How do you cover a greasy patch of protein when its border is full of negative charge? That was the problem posed by this site on an HPt domain-containing protein from Pseudomonadota. Its helices presented isoleucine, leucine and phenylalanine side chains next to aspartates and glutamates, so a binder had to bury the first group without stranding the second away from water or a polar partner.

The target sequence: MNKTIDQVIDIKYLKSIIDDDKEFEKELFLIFFENAQKNIEKLNEAIISQDKNSWYMAAHAFKGASASIGAFELAKILEIAQKSLDANEESKIRIIENIKQELASVKYFIDHGI

The starting design, a 76-residue minibinder: NGLLGGRKVSPYFLRRLREVVVKAAVRKYISEALARGEITPEEAGEAARELTKELQKIVEVLDPETLVYIRFEVLP

Predicted structure:
């Protein structure tokens, strides 16, 4: 992983909203990651069930949550996902892989404070 | 299940969440109003202060699930 934290999280934006409150940050990110995992599960289920609306709604919710914590690159990937509701299964699988990769970058930097 | 998934939040987290929701909402409104030319930069400070006072009243009566929903799904 060769990304820097400011390629993954807009630290200036995040601090402008939550300041340096590490206790609040920790709880907020726990809630974020729990819901991120649920949305990934919904995206996978939407592929299996061929449910375009479920795909769209999960991508939209996940995009909003990502933007709220300053993960704007993850939000951009999720906007692509949201617009790709008509994409074939192979494209949707690749989109989920990209989401997971960027989410892992978010988790790395939150866990390490870098 | 909502975004908290049955999680009970501490009074500290709830207070901070209210503060964060107000700040995020004010920032979003002011940024959008400036971009649309509805207010001037000179007006932004007072507009922000007035909106903050009104939103502080509103968030005090909202439950934690509603506050998290607003933060994650409405304001972004």
């Amino acid at each position: 992983m060769n990304k820097t934290i400011d390629q993954v999280i807009d630290i200036k934006y995040l601090k402008s909203i939550i300041d340096d409150d590490k206790e609040f940050e920790k709880e907020l990110f726990l809630i974020f990651f729990e819901n991120a995992q649920k949305n990934i599960e919904k995206l996978n289920e939407a592929i299996i069930s061929q449910d375009k609306n479920s795909w769209y709604m999960a991508a939209h919710a996940f995009k909003g949550a990502s933007a709220s914590i300053g993960a704007f690159e993850l939000a951009k990937i999720l906007e692509i996902a949201q617009k790709s509701l008509d994409a074939n299964e192979e494209s949707k699988i690749r989109i989920i892989e990209n989401i997971k990769q960027e989410l892992a970058s978010v988790k790395y930097f939150i866990d390490h404070g870098i | 299940n909502g975004l908290l998934g049955g999680r009970k939040v501490s009074p500290y987290f709830l207070r901070r969440l209210r503060e964060v929701v107000v700040k995020a909402a004010v920032r979003k409104y002011i940024s959008e109003a400036l971009a649309r030319g509805e207010i001037t930069p000179e007006e932004a400070g007072e507009a922000a202060r007035e909106l903050t006072k009104e939103l502080q009243k509103i968030v005090e009566v909202l439950d934690p699930e509603t506050l998290v929903y607003i933060r994650f799904e409405v304001l972004p």

Every structure and every verdict on binding here came from computation, with no experimental measurement behind it. Each variant carried one mutation in the binder and was compared with the parent sequence, meaning the best design up to that point.

The first mutation was Y12I, in the binder's first helix. Y12 donated a hydrogen bond to the target's D21 and rested against both D21 and E23. For the Y12I variant, predicted affinity fell relative to the parent sequence. Isoleucine made no lasting contact with the target. It is shorter than tyrosine and has no hydroxyl, which probably left it with little to offer this acidic edge. Tyrosine stayed.

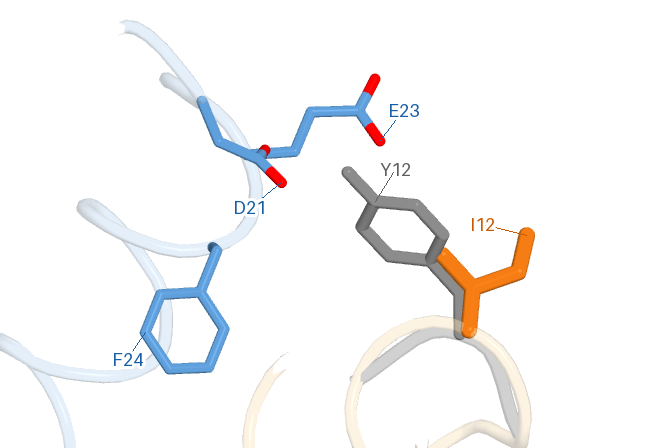
Y12I beside target residues D21, E23 and F24, with the old side chain in gray, the new one in orange and the target's residues in blue. Dashes in these pictures mark polar contacts in a single prediction; a bond that most other predictions lack is treated as absent in the text.

K53E reversed a charge on the binder's second helix, where the lysine had no persistent partner on the target. In terms of predicted binding, this was neither a gain nor a loss. The glutamate did not engage the target either, so the position was presumably too far from the interface for its charge to matter. The parent sequence was unchanged.

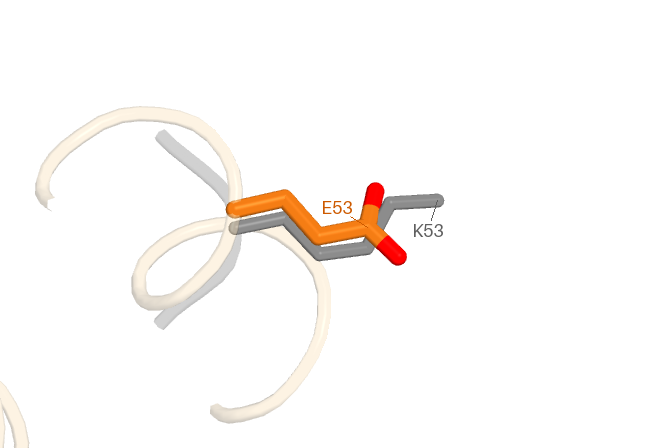
K53E on the binder, with no target residue near enough to be drawn.

F72D changed a residue in the third helix. The phenylalanine nestled among the target's L28, I31, F32, A65 and S68, and its backbone formed a hydrogen bond with that of A65. Introduced into this binder, F72D was a large setback for predicted binding. Aspartate made only a hydrogen bond to the target's S68. Contacts shifted elsewhere too: the binder's L3 now lay against target residues I31 and F32, and the binder's R16 lost its bond to the backbone of target I18. The likely cost was twofold, since the mutation removed a large nonpolar ring and put a charge beside a hydrophobic surface. It was dropped.

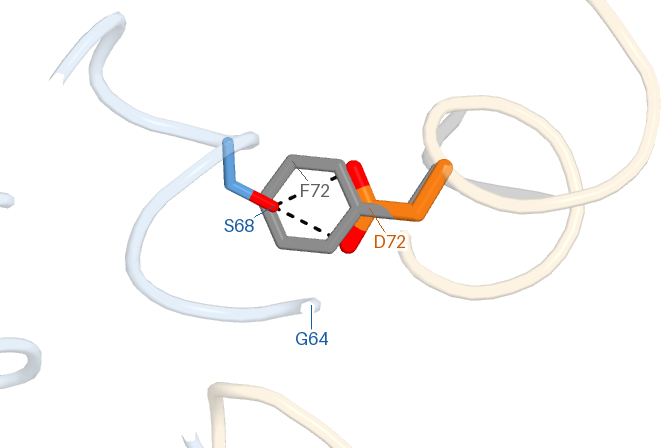
F72D near target residues G64 and S68, with the old binder laid onto the new pose.

Back on the first helix, R27Y replaced an arginine that leaned on the target's Y13 and hydrogen-bonded to its S16. In this variant, modelled recognition of the target was poorer than in the parent sequence. Tyrosine held on to neither residue, and a new salt bridge between the binder's R7 and the target's E27 did not make up the difference. A stiff ring probably could not follow the path of the long, flexible arginine, which was retained.

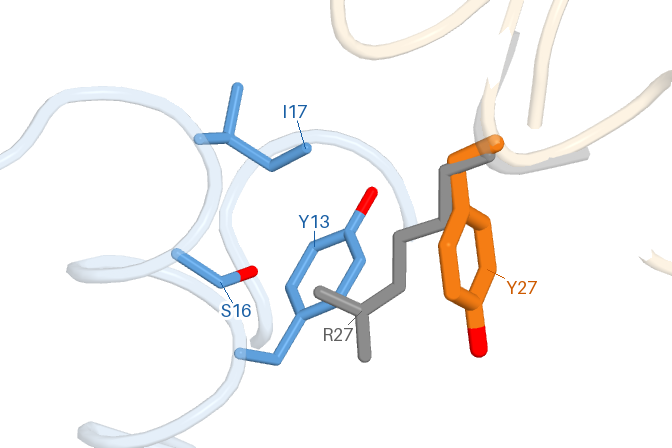
R27Y with target residues Y13, S16 and I17.

A24V added two methyl groups to a first-helix alanine that touched the target's I17. With this mutation, predicted binding improved. Valine met the same I17, plausibly filling the space against it more fully. Nearby, the binder's K23 and R27 gained hydrogen bonds to the target backbone, and farther off the backbone of its R71 gained one to the target's S68. There were losses as well, including the salt bridge from K23 to the target's D19, so the benefit may have come partly from a resettling of the interface. The A24V variant became the parent sequence.

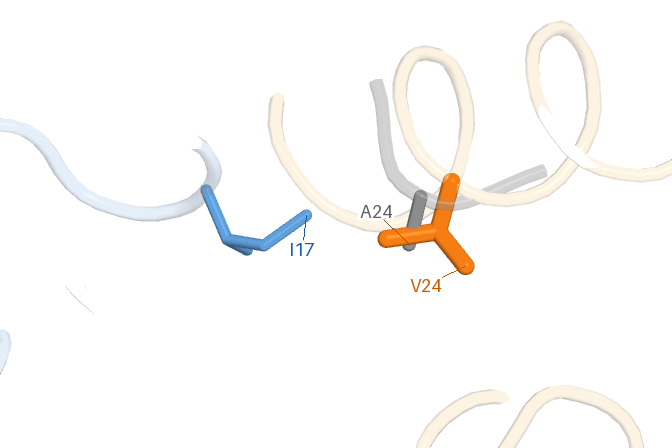
A24V next to the target's I17.

R71L came next, in the third helix. The arginine hydrogen-bonded to the target's Y13 and lay against its S68, bonding to both the side chain and the backbone of that serine. For the R71L variant, computed affinity rose over that of the parent sequence. Leucine kept only the hydrogen bond from its own backbone to S68. Elsewhere, the binder's R7 gained a salt bridge to target E27, and its K23 traded a hydrogen bond to target I17 for a packing contact.

These contacts did not readily explain the gain. One possibility is that arginine paid more to shed its water than its hydrogen bonds returned, whereas leucine is easy to bury and comfortable in a helix. R71L was carried forward alongside A24V.

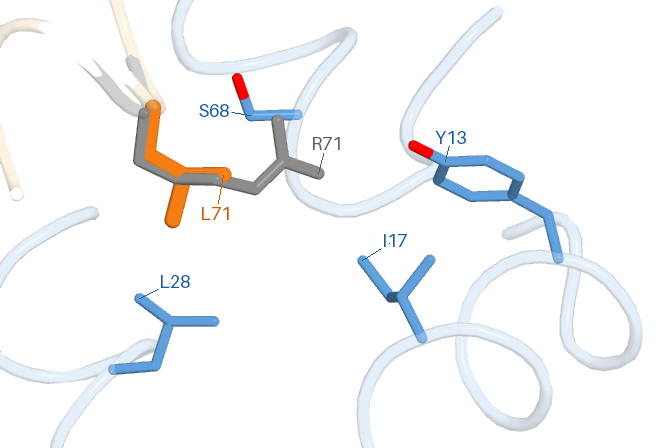
R71L among target residues Y13, I17, L28 and S68.

P76S altered the binder's C-terminal residue, a loop proline that sat against the target's G64. In terms of expected binding, it was neither a step forward nor a step back. Serine touched the same glycine, suggesting that this contact did not depend on the proline ring. The parent sequence kept P76.

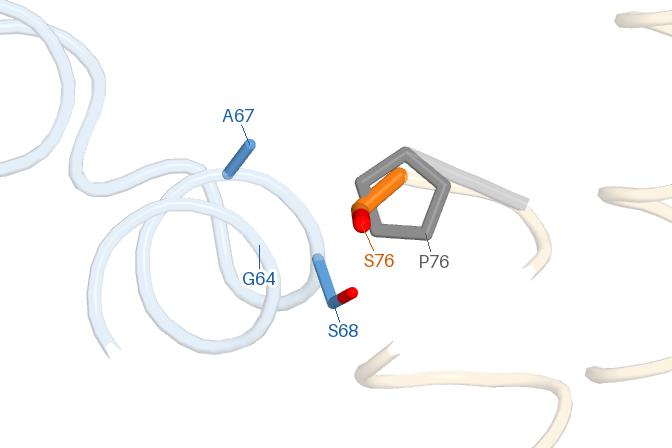
P76S with target residues G64, A67 and S68.

F13W enlarged an aromatic residue on the first helix, one that fitted against the target's F24, E27, L28 and I31. Introduced into this binder, it was predicted to weaken binding. Tryptophan kept all those neighbors and added a hydrogen bond to the backbone of F24, while the binder's Y12 lost touch with the target's E23. The contacts alone gave little reason for a decline, though the larger ring may have crowded a space that already suited phenylalanine. F13 stayed.

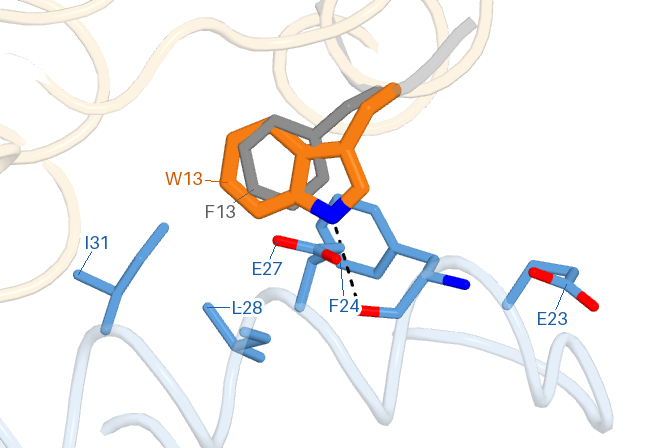
F13W with target residues E23, F24, E27, L28 and I31.

R7D reversed a charge in the binder's N-terminal loop. R7 formed salt bridges with the target's E27 and E34 and lay across its I31. In the R7D variant, predicted recognition was poorer than in the parent sequence. Aspartate found no stable partner, and the backbone of the binder's L3 lost its hydrogen bond to the target's N35. A short, negative side chain was probably repelled by the glutamates that arginine had attracted. The mutation was set aside.

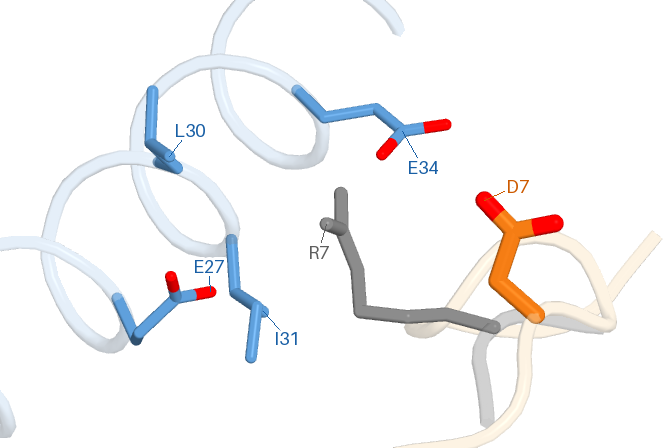
R7D with target residues E27, L30, I31 and E34.

K23I replaced a first-helix lysine that hydrogen-bonded to the backbone of the target's S16 and rested on its I17. Here, modelled binding was essentially unaffected. Isoleucine preserved the I17 contact without the hydrogen bond, and the binder's R16 lost its salt bridge to target D19. Either those polar contacts were worth little, or nonpolar contact made up for them. With no clear gain, K23 remained.

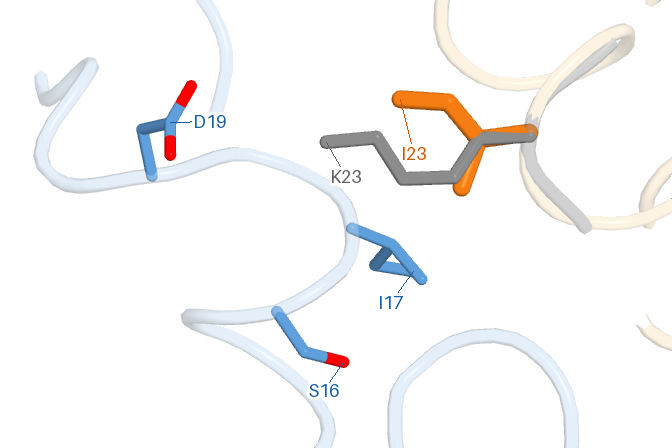
K23I near target residues S16, I17 and D19.

R16G removed a side chain from the first helix. R16 paired with the target's D19 and D21, donated a hydrogen bond to the backbone of its I18 and lay against its F24. For this variant, predicted affinity dropped below that of the parent sequence. Glycine only grazed F24, and the binder's K23 and R27 lost their bonds to the backbone of target S16. The missing charge pairing was the likely cause, perhaps compounded by glycine's tendency to loosen a helix. The mutation was not kept.

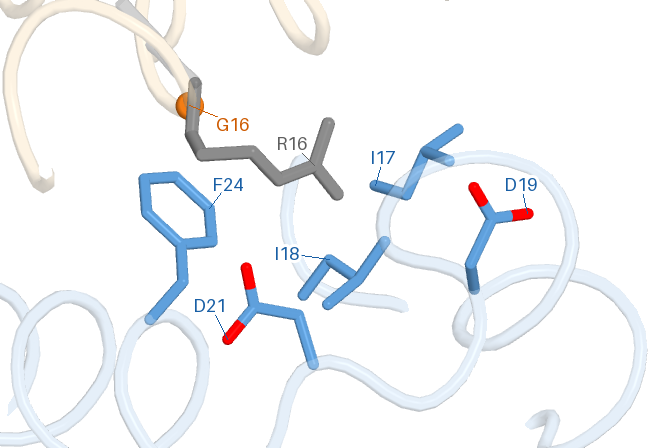
R16G with target residues I17, I18, D19, D21 and F24.

R16W put a bulky aromatic group in place of that same arginine, with its salt bridges and backbone hydrogen bond. In terms of predicted binding, it was a large step backward. Tryptophan touched the target's I18, D19, D21 and F24 and hydrogen-bonded to D21, but the salt bridges were gone, and the binder's L17 no longer reached F24. Both replacements at position 16 removed the positive charge. Tryptophan may have added a further penalty by covering the aspartates without neutralizing them. R16 stayed in place.

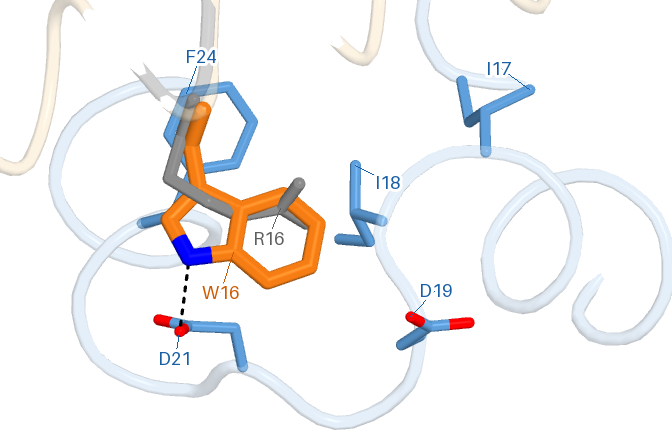
R16W with target residues I17, I18, D19, D21 and F24.

F72I returned to the third-helix phenylalanine that contacted the target's L28, I31, F32, A65 and S68. Introduced into this binder, it was a setback for computed binding. Isoleucine kept the backbone hydrogen bond and the contact with A65 but reached none of the others, and the binder's F13 lost contact with target L28. The decline was milder than that of F72D in the earlier parent sequence. Together, the two suggested that this position needed the reach of the ring as well as its nonpolar character. F72 was retained.

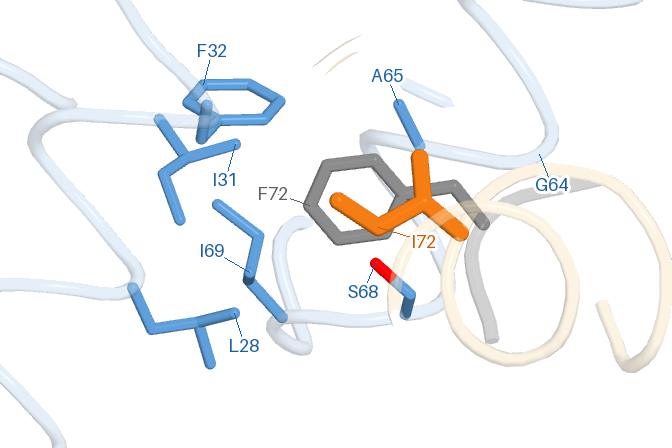
F72I with target residues including L28, I31, F32, A65 and S68.

R7K exchanged one positive residue for another, at the loop position where arginine engaged the target's E27, E34 and I31. In the R7K variant, predicted recognition was about equal to that of the parent sequence. Lysine kept only the salt bridge to E34. Set beside R7D, this implied that a positive charge near the glutamates mattered more than arginine's additional contacts. The parent sequence kept R7.

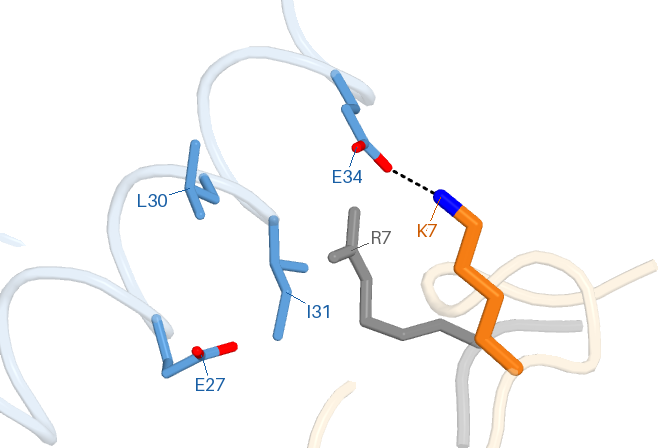
R7K with target residues E27, L30, I31 and E34.

K23T placed a small polar residue where the binder's lysine met the target's I17 and the backbone of its S16. With this mutation, expected binding hardly changed. Threonine only brushed those residues. Since isoleucine had been tolerated too, the side chain at position 23 probably contributed little on balance. K23T was not carried forward.

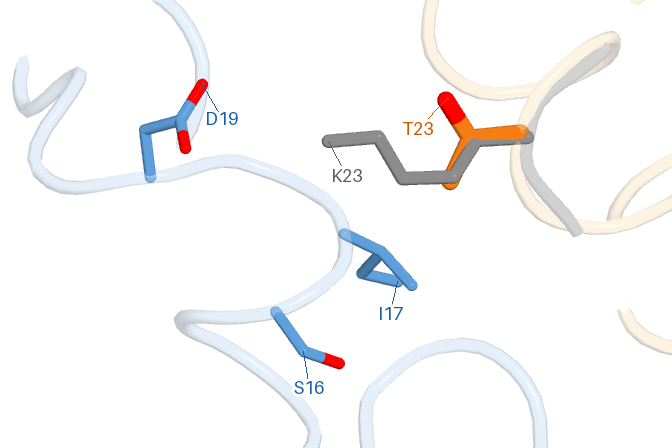
K23T near target residues S16, I17 and D19.

V24I added one carbon to the binder's valine lying against the target's I17. For this variant, predicted affinity stayed level with that of the parent sequence. Isoleucine still touched only I17, while the third helix's contacts with the target's S68 were reshuffled. Valine had apparently captured whatever benefit extra bulk could bring here, and it stayed.

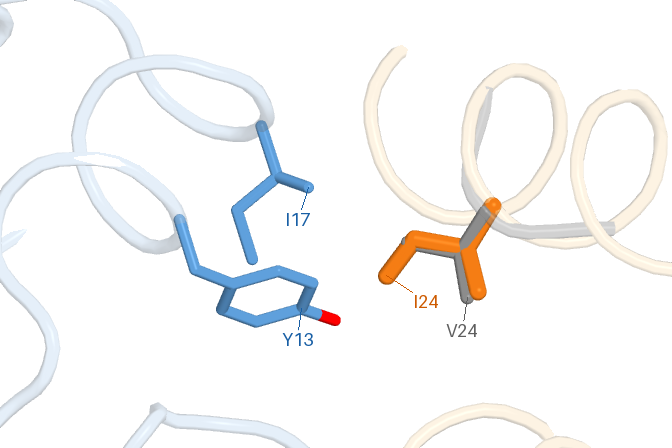
V24I beside target residues Y13 and I17.

The best design overall carried A24V and R71L. It was predicted to bind far better than the starting design, and its interface was modelled with confidence.

Its sequence: NGLLGGRKVSPYFLRRLREVVVKVAVRKYISEALARGEITPEEAGEAARELTKELQKIVEVLDPETLVYILFEVLP

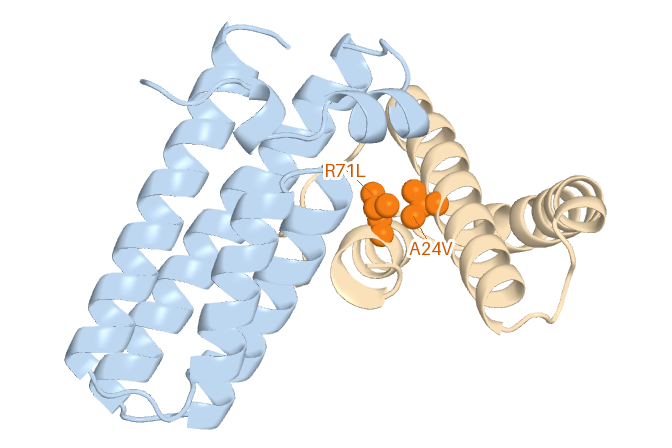
The whole final complex, with the target in pale blue, the binder in pale orange and the side chains changed by A24V and R71L as orange spheres.

For this target, the predictions favored a closely fitted nonpolar center. Phenylalanine at binder position 72 covered the target's L28, I31, F32 and A65, and another at position 13 covered its F24, L28 and I31. Next to these, valine or isoleucine at position 24 suited the target's I17, and leucine was preferred to arginine at position 71.

Around that center, they favored long side chains with polar or positive ends. That meant arginine at binder position 16 for the target's D19 and D21, arginine or lysine at 7 for its E34, tyrosine at 12 for its D21 and E23, and arginine at 27 for its S16. Binder positions 23, 53 and 76 tolerated the substitutions tried.

The changes to avoid, by these predictions, were above all aspartate at position 72 and tryptophan at 16. Isoleucine at 12 or 72, tryptophan at 13, glycine at 16, tyrosine at 27 and aspartate at 7 also carried a cost. The favored binder matched the size of the greasy patch and met its acidic border with positive charge.